# Design review: a minibinder against an Ostreococcus fibrillin-domain protein

Target, a plastid lipid-associated protein/fibrillin conserved domain-containing protein from Ostreococcus: MRRASSSRASSSSSSSSLFELVDASRRGVGVAPNDDARRDIERAIDALASTTRAKGDDARSNNAKSYARWELAYTTEKETLWLLGLKTRSKTRAFQTLREDAKTLSNEVVFNDGEVVFKVDAVVEESSRATMKFRFTAASLTFRDKFSIPIPPVGSGWFENVYVDDERRVSRDSRGDTLICVKVK

Starting binder, 69 residues: MREELEKLLRKSSDGSRKSFEKIMKYIEDFLSGKDYDEGDFMEALNAFDKSDSKRFVQFLIIIILAAAD

Predicted starting complex, target first:
């Protein structure tokens, strides 16, 4: 049986191959939308999503595995990239926490090692096989655990957990943006 | 950070610009040890034009980070 040499060589995407590209990407900061690195990551995600769907069995398992605390490793979302790109004293870190018992999602952007924290909370209104629908309920900006500004929450949406394992999660949201994150611990 | 702040203010409505200036004044007063009137601060927040909500968040983050230095 003959192999198609070129498509075989380029078609195999593994989760480790995707995550090597992600590690080189500076979390998406400063990467133009038409950059080859971004295209390579998005193609690898498409292949991973296609492989997952071909198995026909992992969507519910992906949502069940997603209840954890995650640190951002890569995003295409412009608002998040703007925050990550601000000049700060320490590397800005971003986290998303999904809690099954409370049916909540919380996003945190942590500046200057925790001196300033931007937090956005949401309720998960629906969790189907691969999709989680949410609505923002609260937001705040906190300085040194002393001074906290409530920010009116705006918006709702959904995301799909394309891939989840013990270390990493890949999701795509209703705006067409990608999140790749690493489990904390 | 001042350059990012001025870019945001140029894109904002007059009503939101006025609210930004009030909010900035109160944050500066708080961080310099002056009295902080929470009622006046909340009044300025409530006067903010919600159509500028993205710029409001960006403004707050920039001014807090600038004040933290």
């Amino acid at each position: 049986m003959r192999r198609a040499s070129s498509s075989r060589a380029s078609s195999s995407s593994s989760s480790s191959s995707l995550f090597e590209l992600v590690d080189a990407s500076r979390r998406g900061v400063g990467v133009a939308p038409n950059d080859d690195a971004r295209r390579d990551i998005e193609r690898a995600i498409d292949a991973l999503a296609s492989t997952t769907r071909a198995k026909g069995d992992d969507a519910r398992s992906n949502n069940a595995k997603s209840y954890a605390r995650w640190e951002l490793a890569y995003t295409t979302e412009k608002e998040t990239l703007w925050l990550l790109g601000l000049k700060t004293r320490s590397k800005t870190r971003a986290f998303q926490t999904l809690r099954e018992d409370a049916k909540t999602l919380s996003n945190e952007v942590v500046f200057n090692d925790g001196e300033v924290v931007f937090k956005v909370d949401a309720v998960v209104e629906e969790s189907s096989r691969a999709t989680m629908k949410f609505r923002f309920t609260a937001a705040s900006l906190t300085f040194r655990d002393k001074f906290s500004i409530p920010i009116p929450p705006v918006g709702s949406g959904w995301f799909e957990n394309v891939y989840v394992d013990d270390e990493r999660r890949v999701s795509r949201d209703s705006r067409g943006d990608t999140l790749i994150c690493v489990k904390v611990k | 950070m001042r350059e990012e702040l001025e870019k945001l203010l140029r894109k904002s409505s007059d009503g939101s610009r006025k609210s930004f200036e009030k909010i900035m004044k109160y944050i500066e007063d708080f961080l310099s040890g002056k009295d902080y009137d929470e009622g006046d601060f909340m009044e300025a927040l409530n006067a903010f034009d919600k159509s500028d909500s993205k710029r409001f968040v960006q403004f707050l983050i920039i001014i807090i980070l600038a004040a933290a230095d």

The site was largely hydrophobic. The binder's helix 4 lay against the target's helical residues E79, W82 and L83 and strand residues F111, V116, F118, L141 and F143, while binder helices 2 and 3 reached the stretch from F143 to P150. Target E79 and R89 formed salt bridges with binder K54 and D69. Throughout, positions up to 69 are the binder's and higher numbers are the target's.

Nothing here was measured: the structures were computed, as was every effect on binding. Each design was built on, and compared with, the best one so far, called the incumbent.

## The W82 flank and the K146 edge

Q58G+I62F was predicted to bind far worse than the start and was dropped. Both original side chains had rested on target W82, but the variant could not be placed reliably, so its contacts were unknown. Glycine removes a side chain and tends to weaken a helix, while phenylalanine needs more room; either could have been responsible.

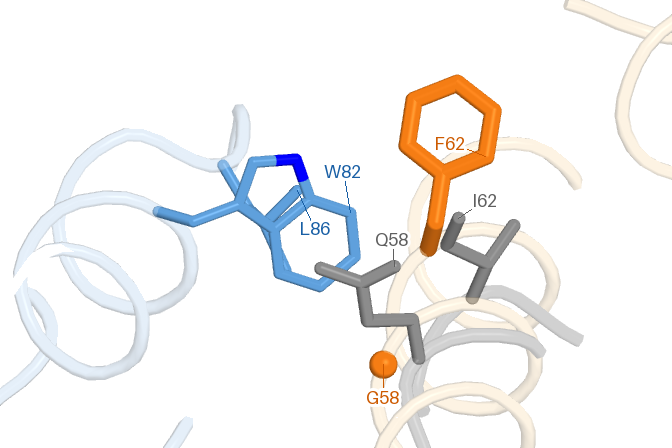
I62F and Q58G near target W82 and L86, with old side chains in gray, new ones in orange and target residues in blue. The close-ups each come from a single predicted structure, whose polar contacts are dashed; the text counts only contacts that most of the models share.

F30M+L31N+Q58K improved predicted binding and became the incumbent. M30 kept the contact with target F147. Where L31 had leaned on target F143, N31 hydrogen-bonded to K146, including through the backbone. K58 stayed against W82 and added a salt bridge to E79, a natural pairing for lysine's long hydrocarbon stem and charged tip. Binder I27 also reached I149, while Y36 left F147. The new polar bonds plausibly helped, though no edit was tested alone.

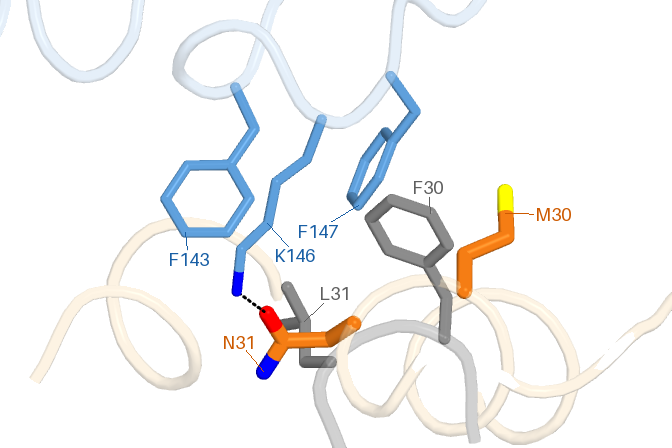
L31N and F30M beside target F143, K146 and F147.

## Helix 4 and the hydrophobic strands

I62V+I64V was also predicted to bind better, and both edits were kept. Each removed a carbon without changing partners: V62 still met target W82, and V64 still met V116, L141, F143 and F147. Binder E4 gained contact with L86. The smaller side chains may have let the helix sit more comfortably, although the contacts did not establish that.

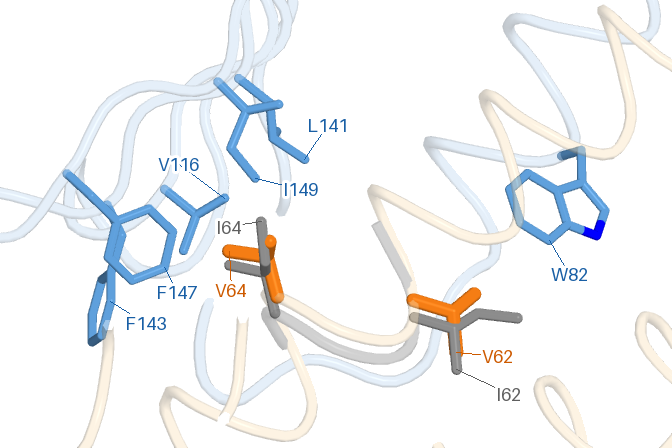
I64V and I62V with target W82, V116, L141, F143, F147 and I149.

With F48Y+L65Y+A68V, predicted binding fell sharply and the incumbent stood. No dependable complex emerged. F48 had made no consistent target contact, but L65 had sat on F111 and V116, and A68 had lain against E115 and F143 with a backbone hydrogen bond to R89. Enlarging both may have crowded the end of helix 4.

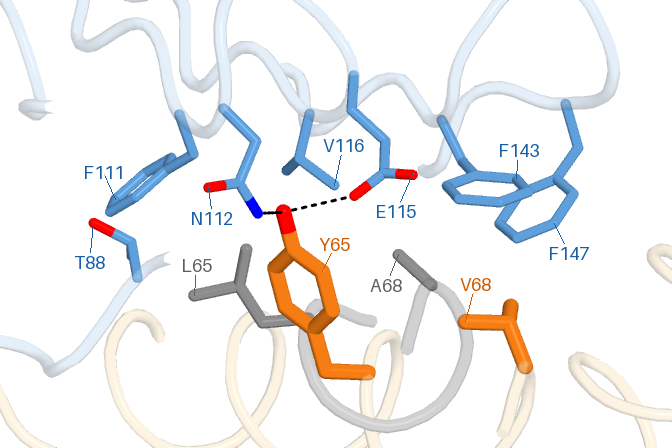
L65Y and A68V among target T88, F111, N112, E115, V116, F143 and F147.

M30Y+V62K was likewise predicted to bind far worse and was discarded, with no trustworthy binding mode to inspect. M30 had contacted target F147 and I149, and V62 had contacted W82. Since the start had accommodated an aromatic ring at 30, the charge at 62 was a reasonable suspect, but tyrosine's hydroxyl could not be excluded.

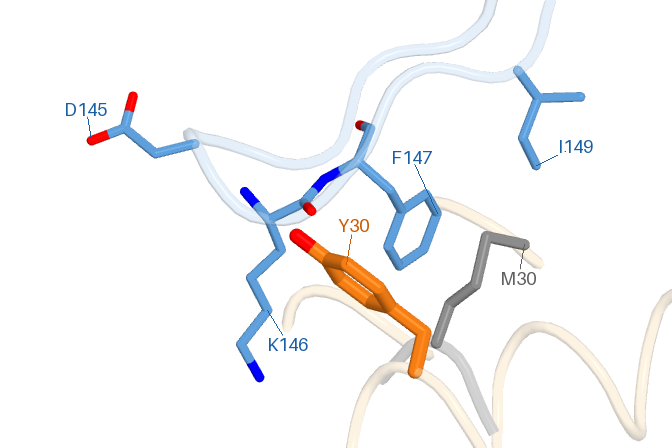
M30Y, with the variant superposed on the earlier design's pose, near target D145, K146, F147 and I149.

V57W+V64L+A68E+D69E was predicted to bind much worse and was rejected. W57 spread from target F118 onto E79, W82, L83 and I151, and L64 kept valine's partners. E68 formed a salt bridge with R89 and a hydrogen bond with N112, but sat close to the like-charged E115. E69 lost the R89 bridge that D69 had made. Binder M30 and L60 gained contacts as I27 left I149. Charge repulsion or crowding may have outweighed the additions; touching more of the target was not enough.

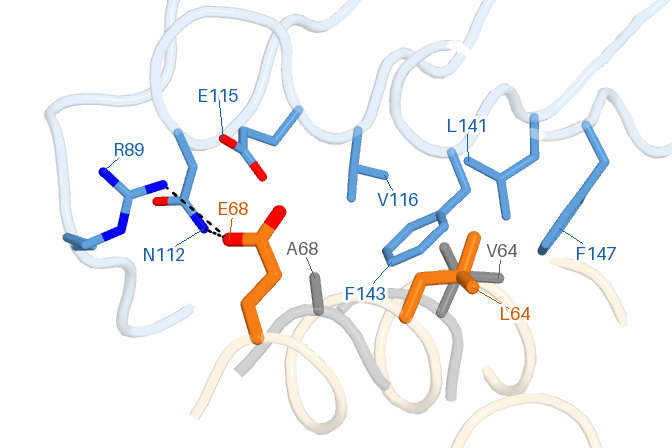
A68E and V64L against target R89, N112, E115, V116, L141, F143 and F147.

A large predicted loss also followed I61K+V62A+L65Q+A68V, which was not retained and gave no credible docking arrangement. I61 had nestled among target L83, F111, F118 and L141, with L65 nearby on F111 and V116. Burying a charge and an amide there would probably be costly, though the smaller residue facing W82 and the larger one at 68 may have contributed.

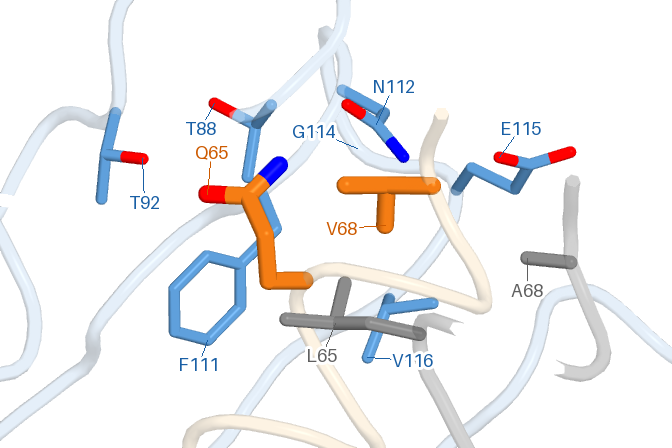
A68V and L65Q, with the variant superposed on the earlier design's pose, near target T88, T92, F111, N112, G114, E115 and V116.

L65M left predicted binding about the same, so leucine stayed. Methionine covered the same target residues, F111 and V116, while binder V64 lost touch with F143. This single edit suggested that another flexible hydrophobic side chain of similar size could serve at 65.

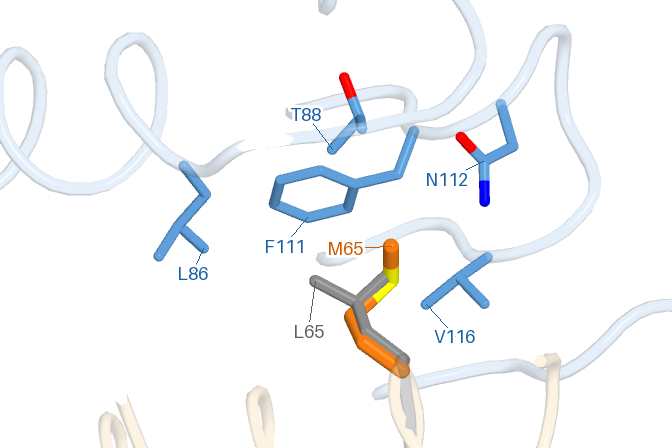
L65M beside target L86, T88, F111, N112 and V116.

N31Q+I61V+L65A+A68L was predicted to bind far worse and was set aside, its position on the target unresolved. The edits lengthened the amide that had bonded to target K146, shortened both residues that had covered F111, and added bulk where A68 had met E115 and F143. Remaining hydrophobic along helix 4 may be insufficient when the volume is in the wrong places.

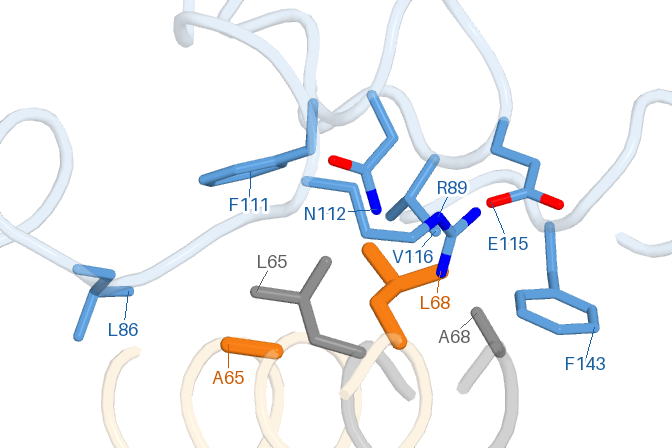
A68L and L65A with target L86, R89, F111, N112, E115, V116 and F143.

## The proline-rich stretch and the core beside it

S32A+L45I+N46R+F56L was predicted to bind better and replaced the incumbent. Position 45 traded target I149 for P152, whose ring offers a nonpolar surface suited to isoleucine. N46 had only grazed P152, and R46 made no lasting contact; neither did positions 32 and 56, before or after. The gain could have come from the shift at 45 or from changes within the binder itself.

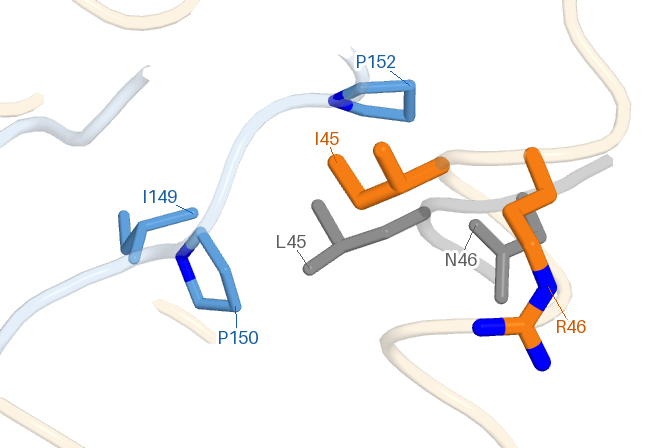
L45I and N46R near target I149, P150 and P152.

I61T+V62Y was predicted to bind worse and was not adopted. T61 retained target L83 and F111 but lost F118 and L141. Y62 reached L86 as well as W82, while binder M1 and E4 left L86 and the K58 bridge to E79 disappeared. New contacts from binder I27 to F147 and D49 to P152 did not compensate. A smaller, polar residue at 61 probably filled the hydrophobic center poorly, though tyrosine may have shared the blame.

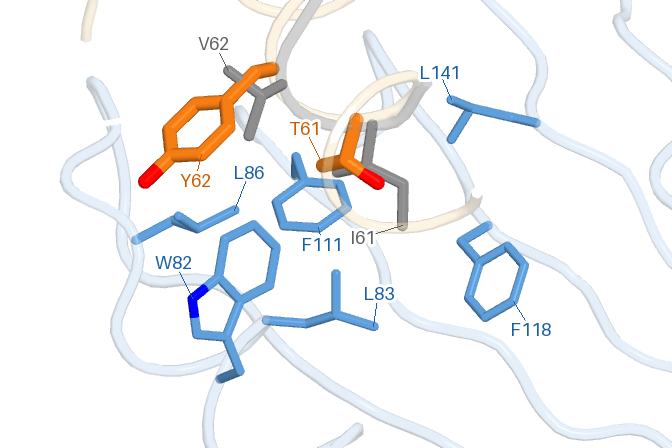
I61T and V62Y among target W82, L83, L86, F111, F118 and L141.

S53P made no appreciable difference to predicted binding, and serine was retained. S53 had just brushed target V154, and proline had no stable contact. The position lay near the start of helix 4, where proline is often tolerated.

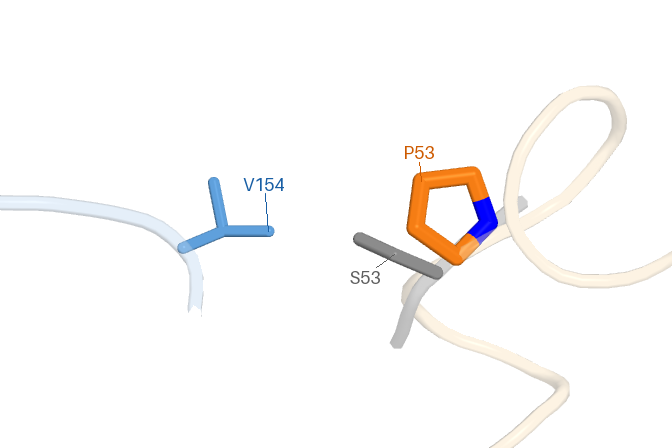
S53P near target V154.

For L9I+R17Q+N31A+I45K, predicted binding was far worse, leaving the incumbent in place. Positions 9 and 17 had no regular target partners in either form. A31 gave up the hydrogen bonds to target K146 and only skimmed F143. K45 exchanged packing on P152 for a hydrogen bond to the P150 backbone. Binder M42, L60 and V64 also lost P150, I151 and F147, respectively. One new polar bond seemed poor payment for this wider loosening.

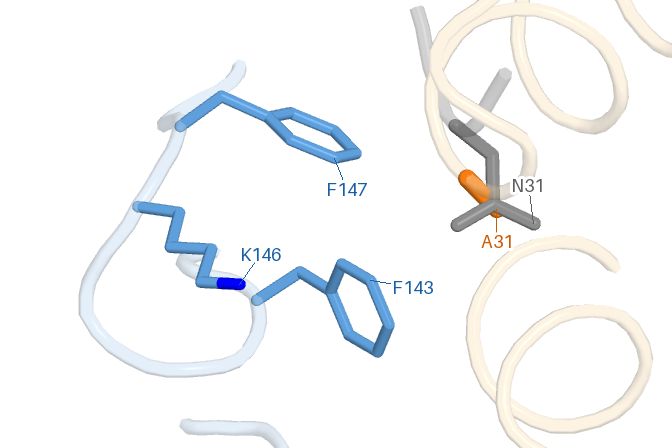
N31A beside target F143, K146 and F147.

D49A alone was predicted to bind better and was carried forward. Aspartate had held no consistent contact, whereas alanine settled on target P152. The salt bridge to E79 also passed from binder K58 to K54. A methyl group likely suited the proline ring better than a carboxylate, which prefers to stay hydrated.

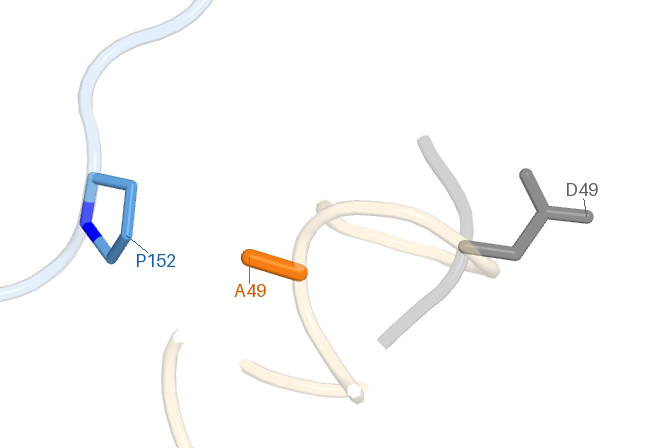
D49A at target P152, with the earlier binder superposed on the variant's pose.

F41L+I45M+L56R+K58V was predicted to bind far worse and was dropped. F41 had rested on target I149, I45 on P152 and K58 on W82, while L56 had lightly touched I151. The variant had no reliable placement, so the cause remained open: lost aromatic bulk at 41, a new charge at 56 and a shorter reach at 58 were all candidates.

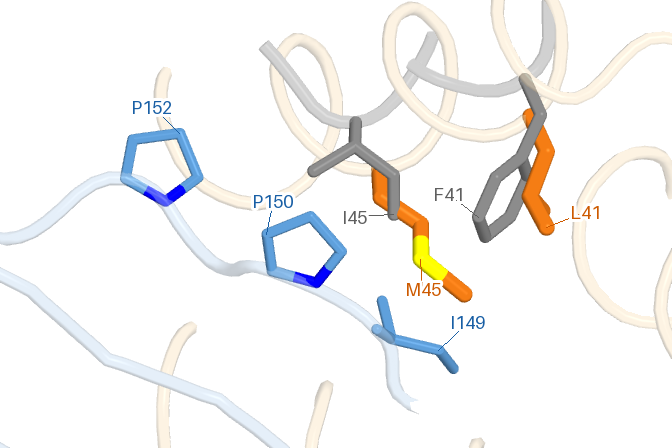
I45M and F41L, with the variant superposed on the earlier design's pose, near target I149, P150 and P152.

## The resulting interface

The best design carried F30M+L31N+S32A+L45I+N46R+D49A+F56L+Q58K+I62V+I64V. It was predicted to bind far better than the start, with a confidently modelled interface.

Its sequence: MREELEKLLRKSSDGSRKSFEKIMKYIEDMNAGKDYDEGDFMEAIRAFAKSDSKRLVKFLIVIVLAAAD

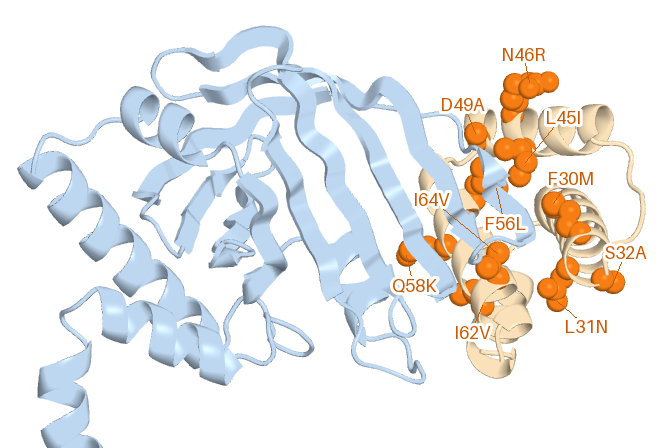
The whole final complex, with the target in pale blue, the binder in pale orange and side chains that differ from the start as orange spheres.

The predictions favored a hydrophobic helix 4 of closely matched size: I61 among target L83, F111, F118 and L141, leucine or methionine at 65 on F111 and V116, and compact valines at 57, 62 and 64. Beside it, they favored nonpolar residues along target F147 to P152, supplied by binder I27, M30, F41, M42, I45, A49 and L60. Alanine over aspartate at 49 was the one gain traced to a single edit.

Polar groups fitted best at the rim, with binder N31 bonding to target K146, K54 and K58 near E79 and W82, and D69 pairing with R89. The predictions argued against polar or smaller residues at 61 and 65, aromatic rings at 62 and 65, lysine at 45 or 62, and anything larger than alanine at 68, including an acid next to target E115. Those warnings all came from combined edits, so each remains an inference about the individual position.